# Tuning a minibinder against a Bro-N domain-containing protein

The target was a bacterial Bro-N domain-containing protein, of which the sequence below may represent a single domain.

Target sequence: MSNIKLFESKQVRSAWNETEQKWYFSVQDVVEILTDSSDVKQYIKKMLSRDELLKSNWGTICTLVEMSAADDKRRKIQAADTKGLLRIIQSIPSPKAEPKSILELCVI

The design started from an 83-residue minibinder: SLEELRNTFRAFLILARIIFNQIGEEEEGGSYSIRFRIEEDGKTLKEEIEIEAESKSKKFKALAEDFVEQAKELLERYKKALQ

Backbone model:
Amino acid sequence: MSNIKLFESKQVRSAWNETEQKWYFSVQDVVEILTDSSDVKQYIKKMLSRDELLKSNWGTICTLVEMSAADDKRRKIQAADTKGLLRIIQSIPSPKAEPKSILELCVI
Amino acid sequence: SLEELRNTFRAFLILARIIFNQIGEEEEGGSYSIRFRIEEDGKTLKEEIEIEAESKSKKFKALAEDFVEQAKELLERYKKALQ
């Protein structure tokens, strides 16, 4: 049995907001993927301590969204839209990523 | 800085791949294409950006629209940093 699910071990929980007509994404999942941190909550605390503008805007950037947790229960989780994700990414000084120049991405 | 913008750019594209694959599966197997090519030659930037979604799902199409907009804003910031 091939293990085609290795890709899905890296996931970003997502939820559709019908009123705003846009997607929200789990901040915890994004930070985990980009930093490979074993303690994402602690990483976020340190990130906010060194980025005062992000810290002051954190309540605006993030909102609580009901999503499935690791135990398949639905819980309210901190999430951000695409714009908020970009702002958070900018505060991560060395994201875990393939190195090199600008990436060429081709899918499907 | 340019290096910081470049790192942000890489991270954004990695997340886009993951998110588009996940949501495409959840939204009835919608199809998408992400072609993003940027070549730097001195202070000249050659770019090709295509983020499209083909699906009956408005939710999946909205995903693509949001990512296109943010990719364009990131690219514009990057272009200004090259000047």

The binding site included a hydrophobic surface formed by target helix residues V30, I33, L34 and I89. Around it lay target V12, W16, W23, F25, T82 and K83, and a C-terminal loop running from P95 onward. The binder met this site mainly with its first and second helices.

All structures and binding effects described here were computed, and none was measured in an experiment. Each trial introduced mutations into the binder and was compared with the parent sequence, meaning the best design up to that point.

## Trial 1: T8I

T8I left predicted affinity essentially unchanged. In the binder's first helix, threonine had packed against target I89 and Q90, and isoleucine did the same, while binder A11 gained contact with target I89. Both side chains are β-branched, and the site apparently tolerated either a hydroxyl or extra hydrocarbon. The mutation was not kept.

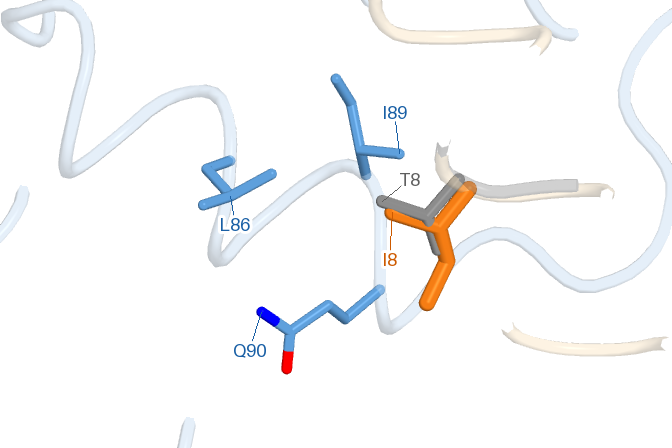
T8I beside target L86, I89 and Q90, with the old side chain in gray, the new one in orange and target residues in blue. Each close-up shows one of several predicted models, with close polar atoms joined by dashes; the text goes by what most predictions agree on, which may be fewer bonds.

## Trial 2: L15W/Q22W/D66K

With L15W/Q22W/D66K, predicted affinity decreased sharply. In the first helix, binder L15 had rested on target V30, I33, L34 and I89, and binder Q22 had hydrogen-bonded to the backbone of target V12. Binder D66, in the second helix, had only grazed the target.

The mutant could not be placed reliably, so its contacts were unknown. Crowding by the tryptophans was plausible, but the charge reversal could also have contributed. The parent sequence stood.

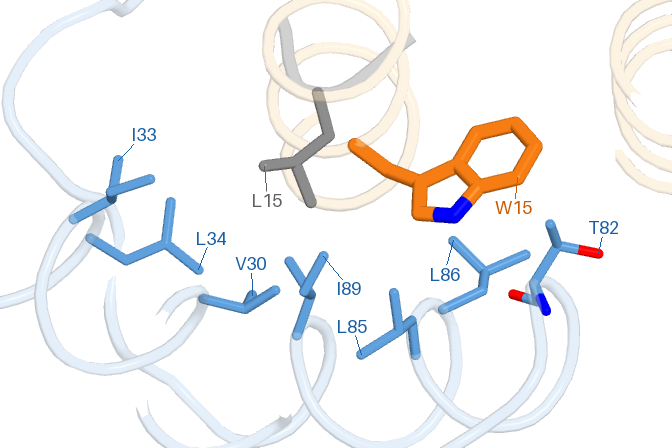
L15W with target V30, I33, L34, T82, L85, L86 and I89.

## Trial 3: R10Q/Q22K/Y32A

R10Q/Q22K/Y32A made little difference to predicted affinity. Binder position 10, in the first helix, only brushed the target's C-terminal loop as either residue. Lysine at binder position 22 kept contact with target Q11 but lost the packing and hydrogen bond at target V12. In the first strand, alanine gave up the tyrosine's packing on target V107. These contacts seemed dispensable at this stage, although opposing effects might have cancelled. None of the mutations was retained.

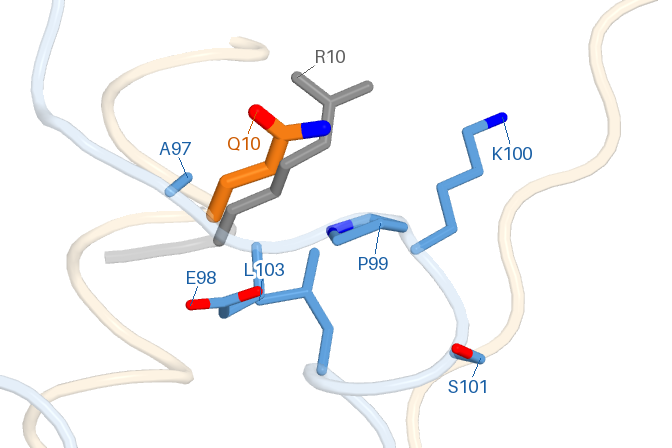
R10Q near target A97, E98, P99, K100, S101 and L103.

## Trial 4: Q70D

Predicted affinity held roughly steady with Q70D. The glutamine, in the binder's second helix, had packed against target T82 and K83. Aspartate kept that packing and added hydrogen bonds to target T82 and the backbone of target K83, as suits a short acceptor side chain. Binder E73 also formed a salt bridge with target K83. Lost packing at binder N7, I18 and Y32 may have offset these gains, and the parent sequence was unchanged.

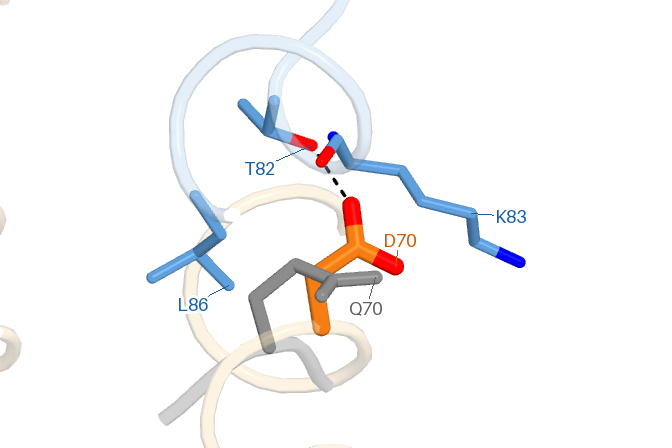
Q70D beside target T82, K83 and L86.

## Trial 5: F36L

F36L produced no appreciable change in predicted affinity. Phenylalanine in the binder's first strand had lain loosely along target residues 102 to 105, and leucine only skimmed target L105. Neither engaged the loop firmly. Elsewhere, binder N7 and A11 gained contacts while binder F12 and L15 lost some. The mutation was set aside.

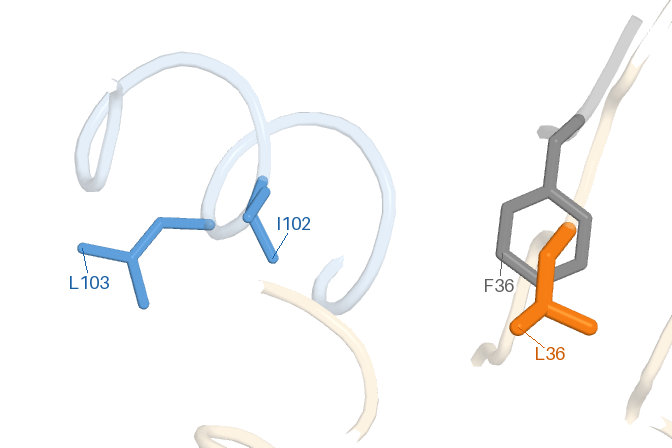
F36L near target I102 and L103.

## Trial 6: I14Y/Q70D/L75V

I14Y/Q70D/L75V increased predicted affinity. Isoleucine at binder position 14, in the first helix, had packed on target A97, whereas the longer tyrosine also reached target I33, K96 and E98. Nearby, binder R10 gained backbone hydrogen bonding with target E98 and packing on target K100. Binder D70 repeated its contacts from trial 4, and position 75, in the second helix, had no persistent target contact before or after.

An aromatic ring spanning the target's helix and loop offered a plausible explanation, especially as Q70D alone had been neutral. However, no variant separated I14Y from L75V or excluded a joint effect. The triple mutant became the parent sequence.

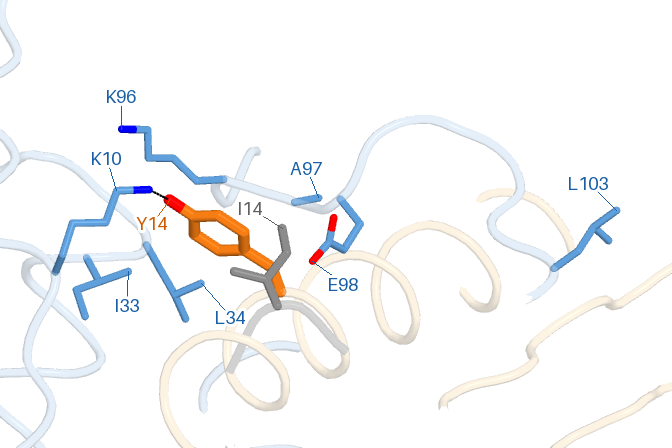
I14Y among target K10, I33, L34, K96, A97, E98 and L103.

## Trial 7: F36L

When F36L was made in the new parent sequence, predicted affinity increased. Phenylalanine had made only glancing contact with target I102 and L103, but with leucine the binder's backbone hydrogen-bonded to that of target S101. Binder L13 also gained packing on target E98, S101 and L103.

Because the new bond joined main-chain atoms, leucine probably acted indirectly, its smaller size letting the target loop settle along the binder's strand. The contrast with trial 5 showed how a mutation's effect can depend on its background. F36L was carried forward.

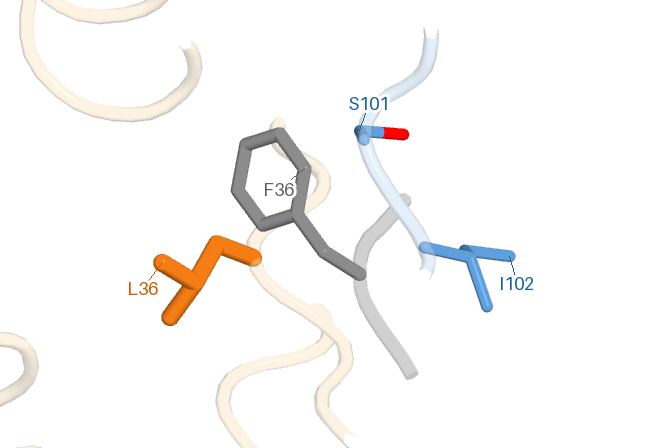
F36L beside target S101 and I102.

## Trial 8: I23L/Y32R/R37G

A large decrease in predicted affinity followed I23L/Y32R/R37G. Leucine preserved the first-helix packing of binder I23 on target S14 and W23, and binder position 37, in the first strand, remained marginal to the interface. Binder Y32 had packed on target C106 and I108 and paired with the backbone of target C106. Arginine paired with target V107 instead, and binder G30 lost its backbone bond to target I108.

The altered strand pairing may have been costly, as may a flexible glycine within a strand. The causes could not be separated, and the variant was discarded.

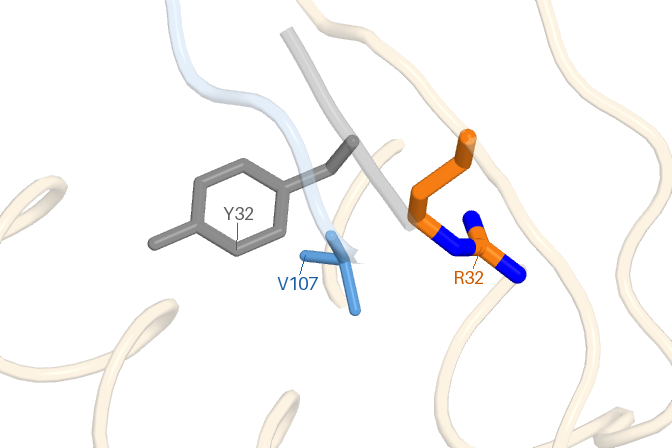
Y32R beside target V107, with the old binder laid onto the new pose.

## Trial 9: F12E/L13M/D70L

F12E/L13M/D70L greatly decreased predicted affinity. Binder F12, in the first helix, had covered target T82, L86 and I89, but glutamate scarcely reached target I89. Methionine lost nearly all the packing that binder L13 had made on the target loop. Leucine at binder position 70 packed on target T82 and L86 without the aspartate's hydrogen bonds, and the binder shifted on the target.

Placing a charge against a largely nonpolar patch was a likely penalty, though any of the mutations could have contributed. None was kept.

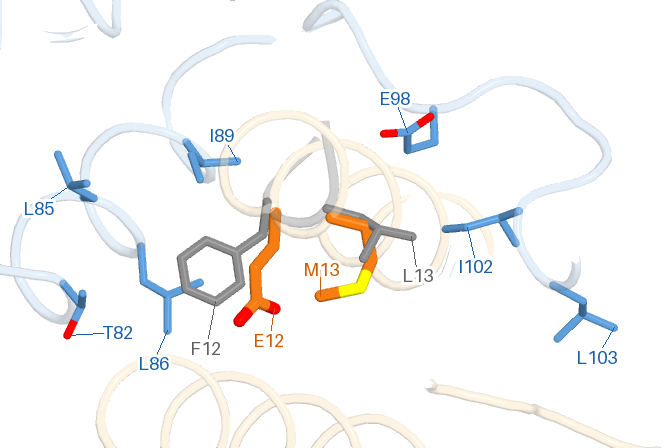
L13M and F12E with target T82, L85, L86, I89, E98, I102 and L103.

## Trial 10: R17D

R17D caused a steep decrease in predicted affinity. Arginine, in the binder's first helix, had formed a salt bridge with target E98 and packed on target L103. Aspartate instead hydrogen-bonded to target S101 and the backbone of target K100. The binder moved, and its R10 and L13 lost contact with target E98.

Replacing a long cation with a short anion probably repelled the target's glutamate and rearranged the loop, a cost the new hydrogen bonds did not repay. Arginine was retained.

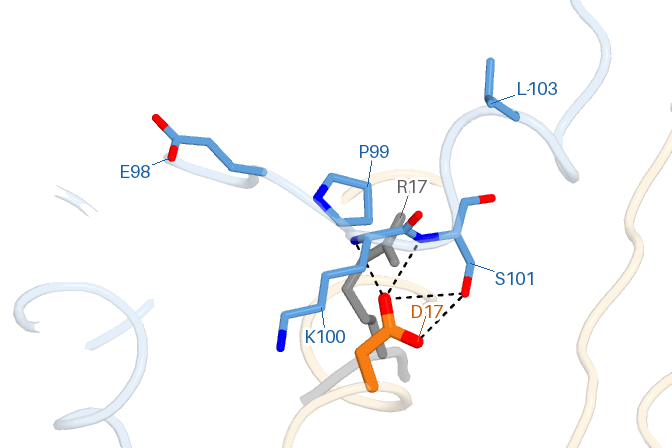
R17D near target E98, P99, K100, S101 and L103.

## Trial 11: G29M

Predicted affinity decreased with G29M. The glycine, in the binder loop before the first strand, had lightly touched target I108, and methionine found no lasting partner. Binder F9 and R10 gained contacts with target S101, while binder F12, L15 and Q22 each lost packing. The local contacts did not explain the result, although the loop may have needed a conformation that glycine adopts easily. The parent sequence stood.

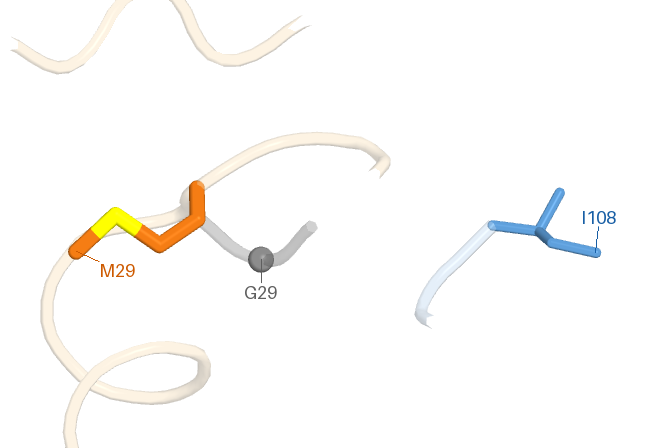
G29M near target I108.

## Trial 12: L15M/I18V/S31A

For L15M/I18V/S31A, the decrease in predicted affinity was large. Methionine at binder position 15 still packed on target V30, I33 and L34 but no longer on I89. One helical turn away, valine lost the firm contact of binder I18 with target I33. In the first strand, alanine loosened the contact of binder S31 with target V107.

Binder T8 and A11 also lost target I89, suggesting a poorer fit along the helix, though no single mutation could be blamed. The variant was dropped.

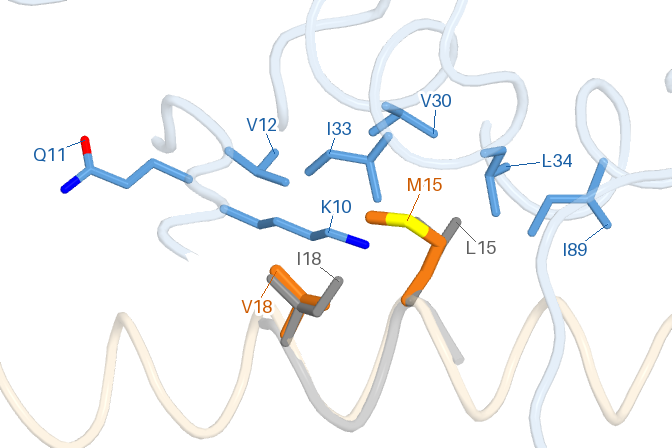
L15M and I18V with target K10, Q11, V12, V30, I33, L34 and I89.

## Trial 13: I34V/A53V/D70E

I34V/A53V/D70E decreased predicted affinity. Binder I34, in the first strand, had packed on target L103 and paired with its backbone. Valine lost that packing and paired with target L105 instead. Binder position 53, in the second strand, made no stable target contact as either residue. At binder position 70, the longer glutamate exchanged the aspartate's hydrogen bonds for a salt bridge with target K83.

Even these conservative substitutions appeared to disturb the interface geometry, although their separate effects were unknown. They were not adopted.

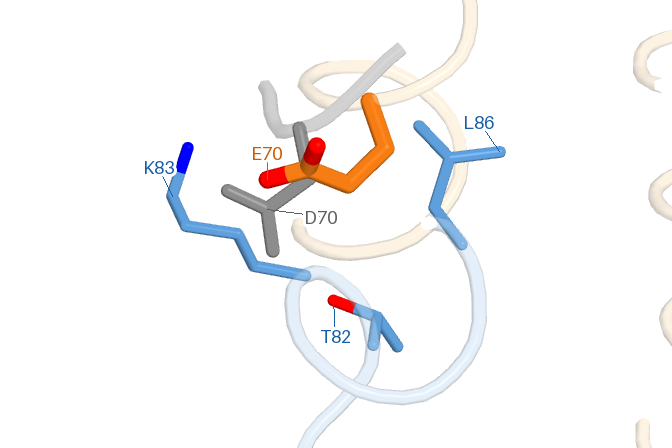
D70E beside target T82, K83 and L86.

## Trial 14: I19Y

With I19Y, predicted affinity decreased substantially. Isoleucine, in the binder's first helix, had packed against target V12 and F25, whereas tyrosine kept only F25. Binder Q22 also lost its packing on target V12, and binder A11 lost target I89. The long, rigid ring and its hydroxyl probably fitted poorly in a space suited to a compact aliphatic group. Isoleucine stayed.

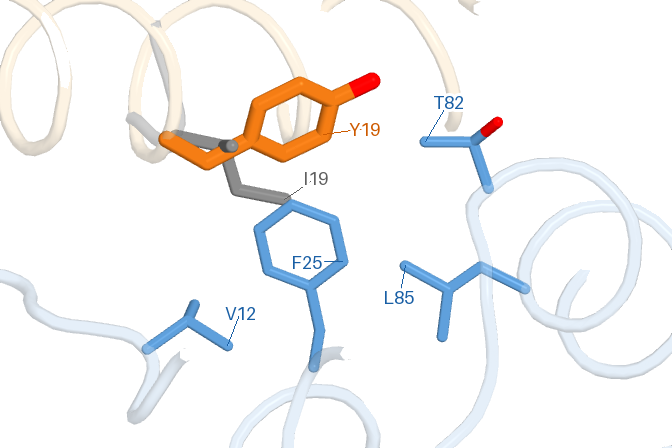
I19Y among target V12, F25, T82 and L85.

## Trial 15: L15V/G30A/A62F

L15V/G30A/A62F led to a decrease in predicted affinity. The shorter valine at binder position 15 reached target V30 and L34 but not I33 or I89. Alanine in place of binder loop residue G30 lost the backbone bond to target I108. In the second helix, phenylalanine kept the contact of binder A62 with target W16 and added target Q21.

The lost packing and backbone pairing may have outweighed that addition, but no mutation was tested alone. The parent sequence was kept.

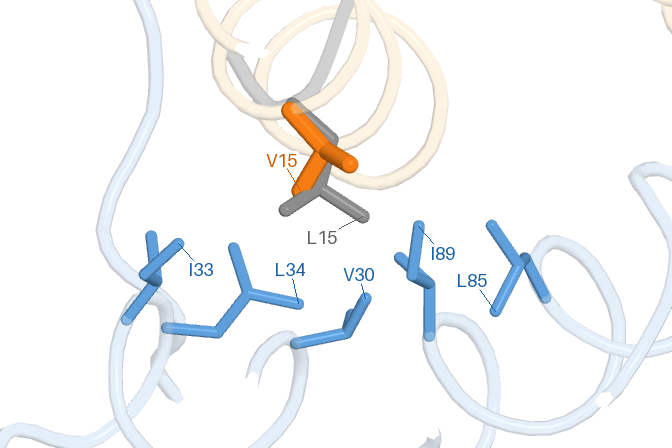
L15V with target V30, I33, L34, L85 and I89.

## Trial 16: D70T

On its own, D70T decreased predicted affinity. Threonine kept the hydrogen bond to target T82 and added packing on target L86, but lost the bond to the backbone of target K83. Binder T8 and F12 also lost packing.

Glutamine had lacked that backbone bond too, yet had matched aspartate in trial 4, so the missing bond was an incomplete explanation. A β-branched residue may also have sat less well in the binder's helix. Aspartate was retained.

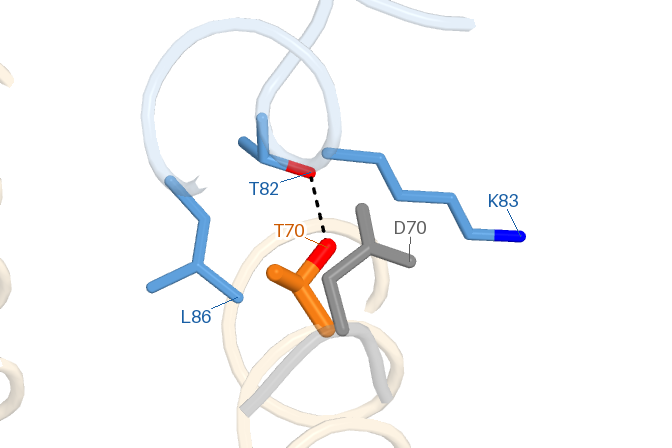
D70T beside target T82, K83 and L86.

## The final design

The best design was the product of trial 7, carrying I14Y/F36L/Q70D/L75V. Its predicted affinity was far higher than that of the starting binder, and its interface was modelled with confidence.

Final sequence: SLEELRNTFRAFLYLARIIFNQIGEEEEGGSYSIRLRIEEDGKTLKEEIEIEAESKSKKFKALAEDFVEDAKELVERYKKALQ

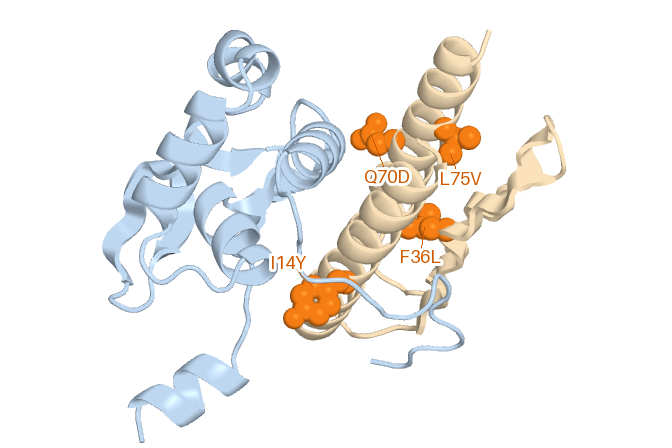
The whole final complex, with the target in pale blue, the binder in pale orange and side chains that differ from the start as orange spheres.

## What this target wants from a binder

The predictions favored a closely fitted hydrophobic face on the binder's first helix. It placed phenylalanine at position 12 against target T82, L86 and I89, leucine at 15 against target V30, I33, L34 and I89, and isoleucines at 18 and 19 against target I33, V12 and F25. Tyrosine at 19 was strongly disfavored. Variants that altered binder positions 12, 15 or 18 also fared worse, though always alongside other mutations.

The predictions also favored holding the target's C-terminal loop. Binder L13 and Y14 supplied nonpolar and aromatic packing, while the long, positive R17 paired with target E98. The binder's first strand lay along the loop through backbone bonds at Y32, I34 and L36, with leucine preferred to phenylalanine at 36 once I14Y/Q70D/L75V was present. Glycine was favored at binder position 29, and perhaps at 30.

On the second helix, binder K59, L63 and F67 rested against the target surface around W16, W23 and F25. Aspartate suited binder position 70, facing target T82 and K83, although glutamine had done as well in the starting background. The clearest things to avoid, according to the predictions, were an acid at binder position 17, a bulky aromatic at 19, methionine at 29 and threonine at 70.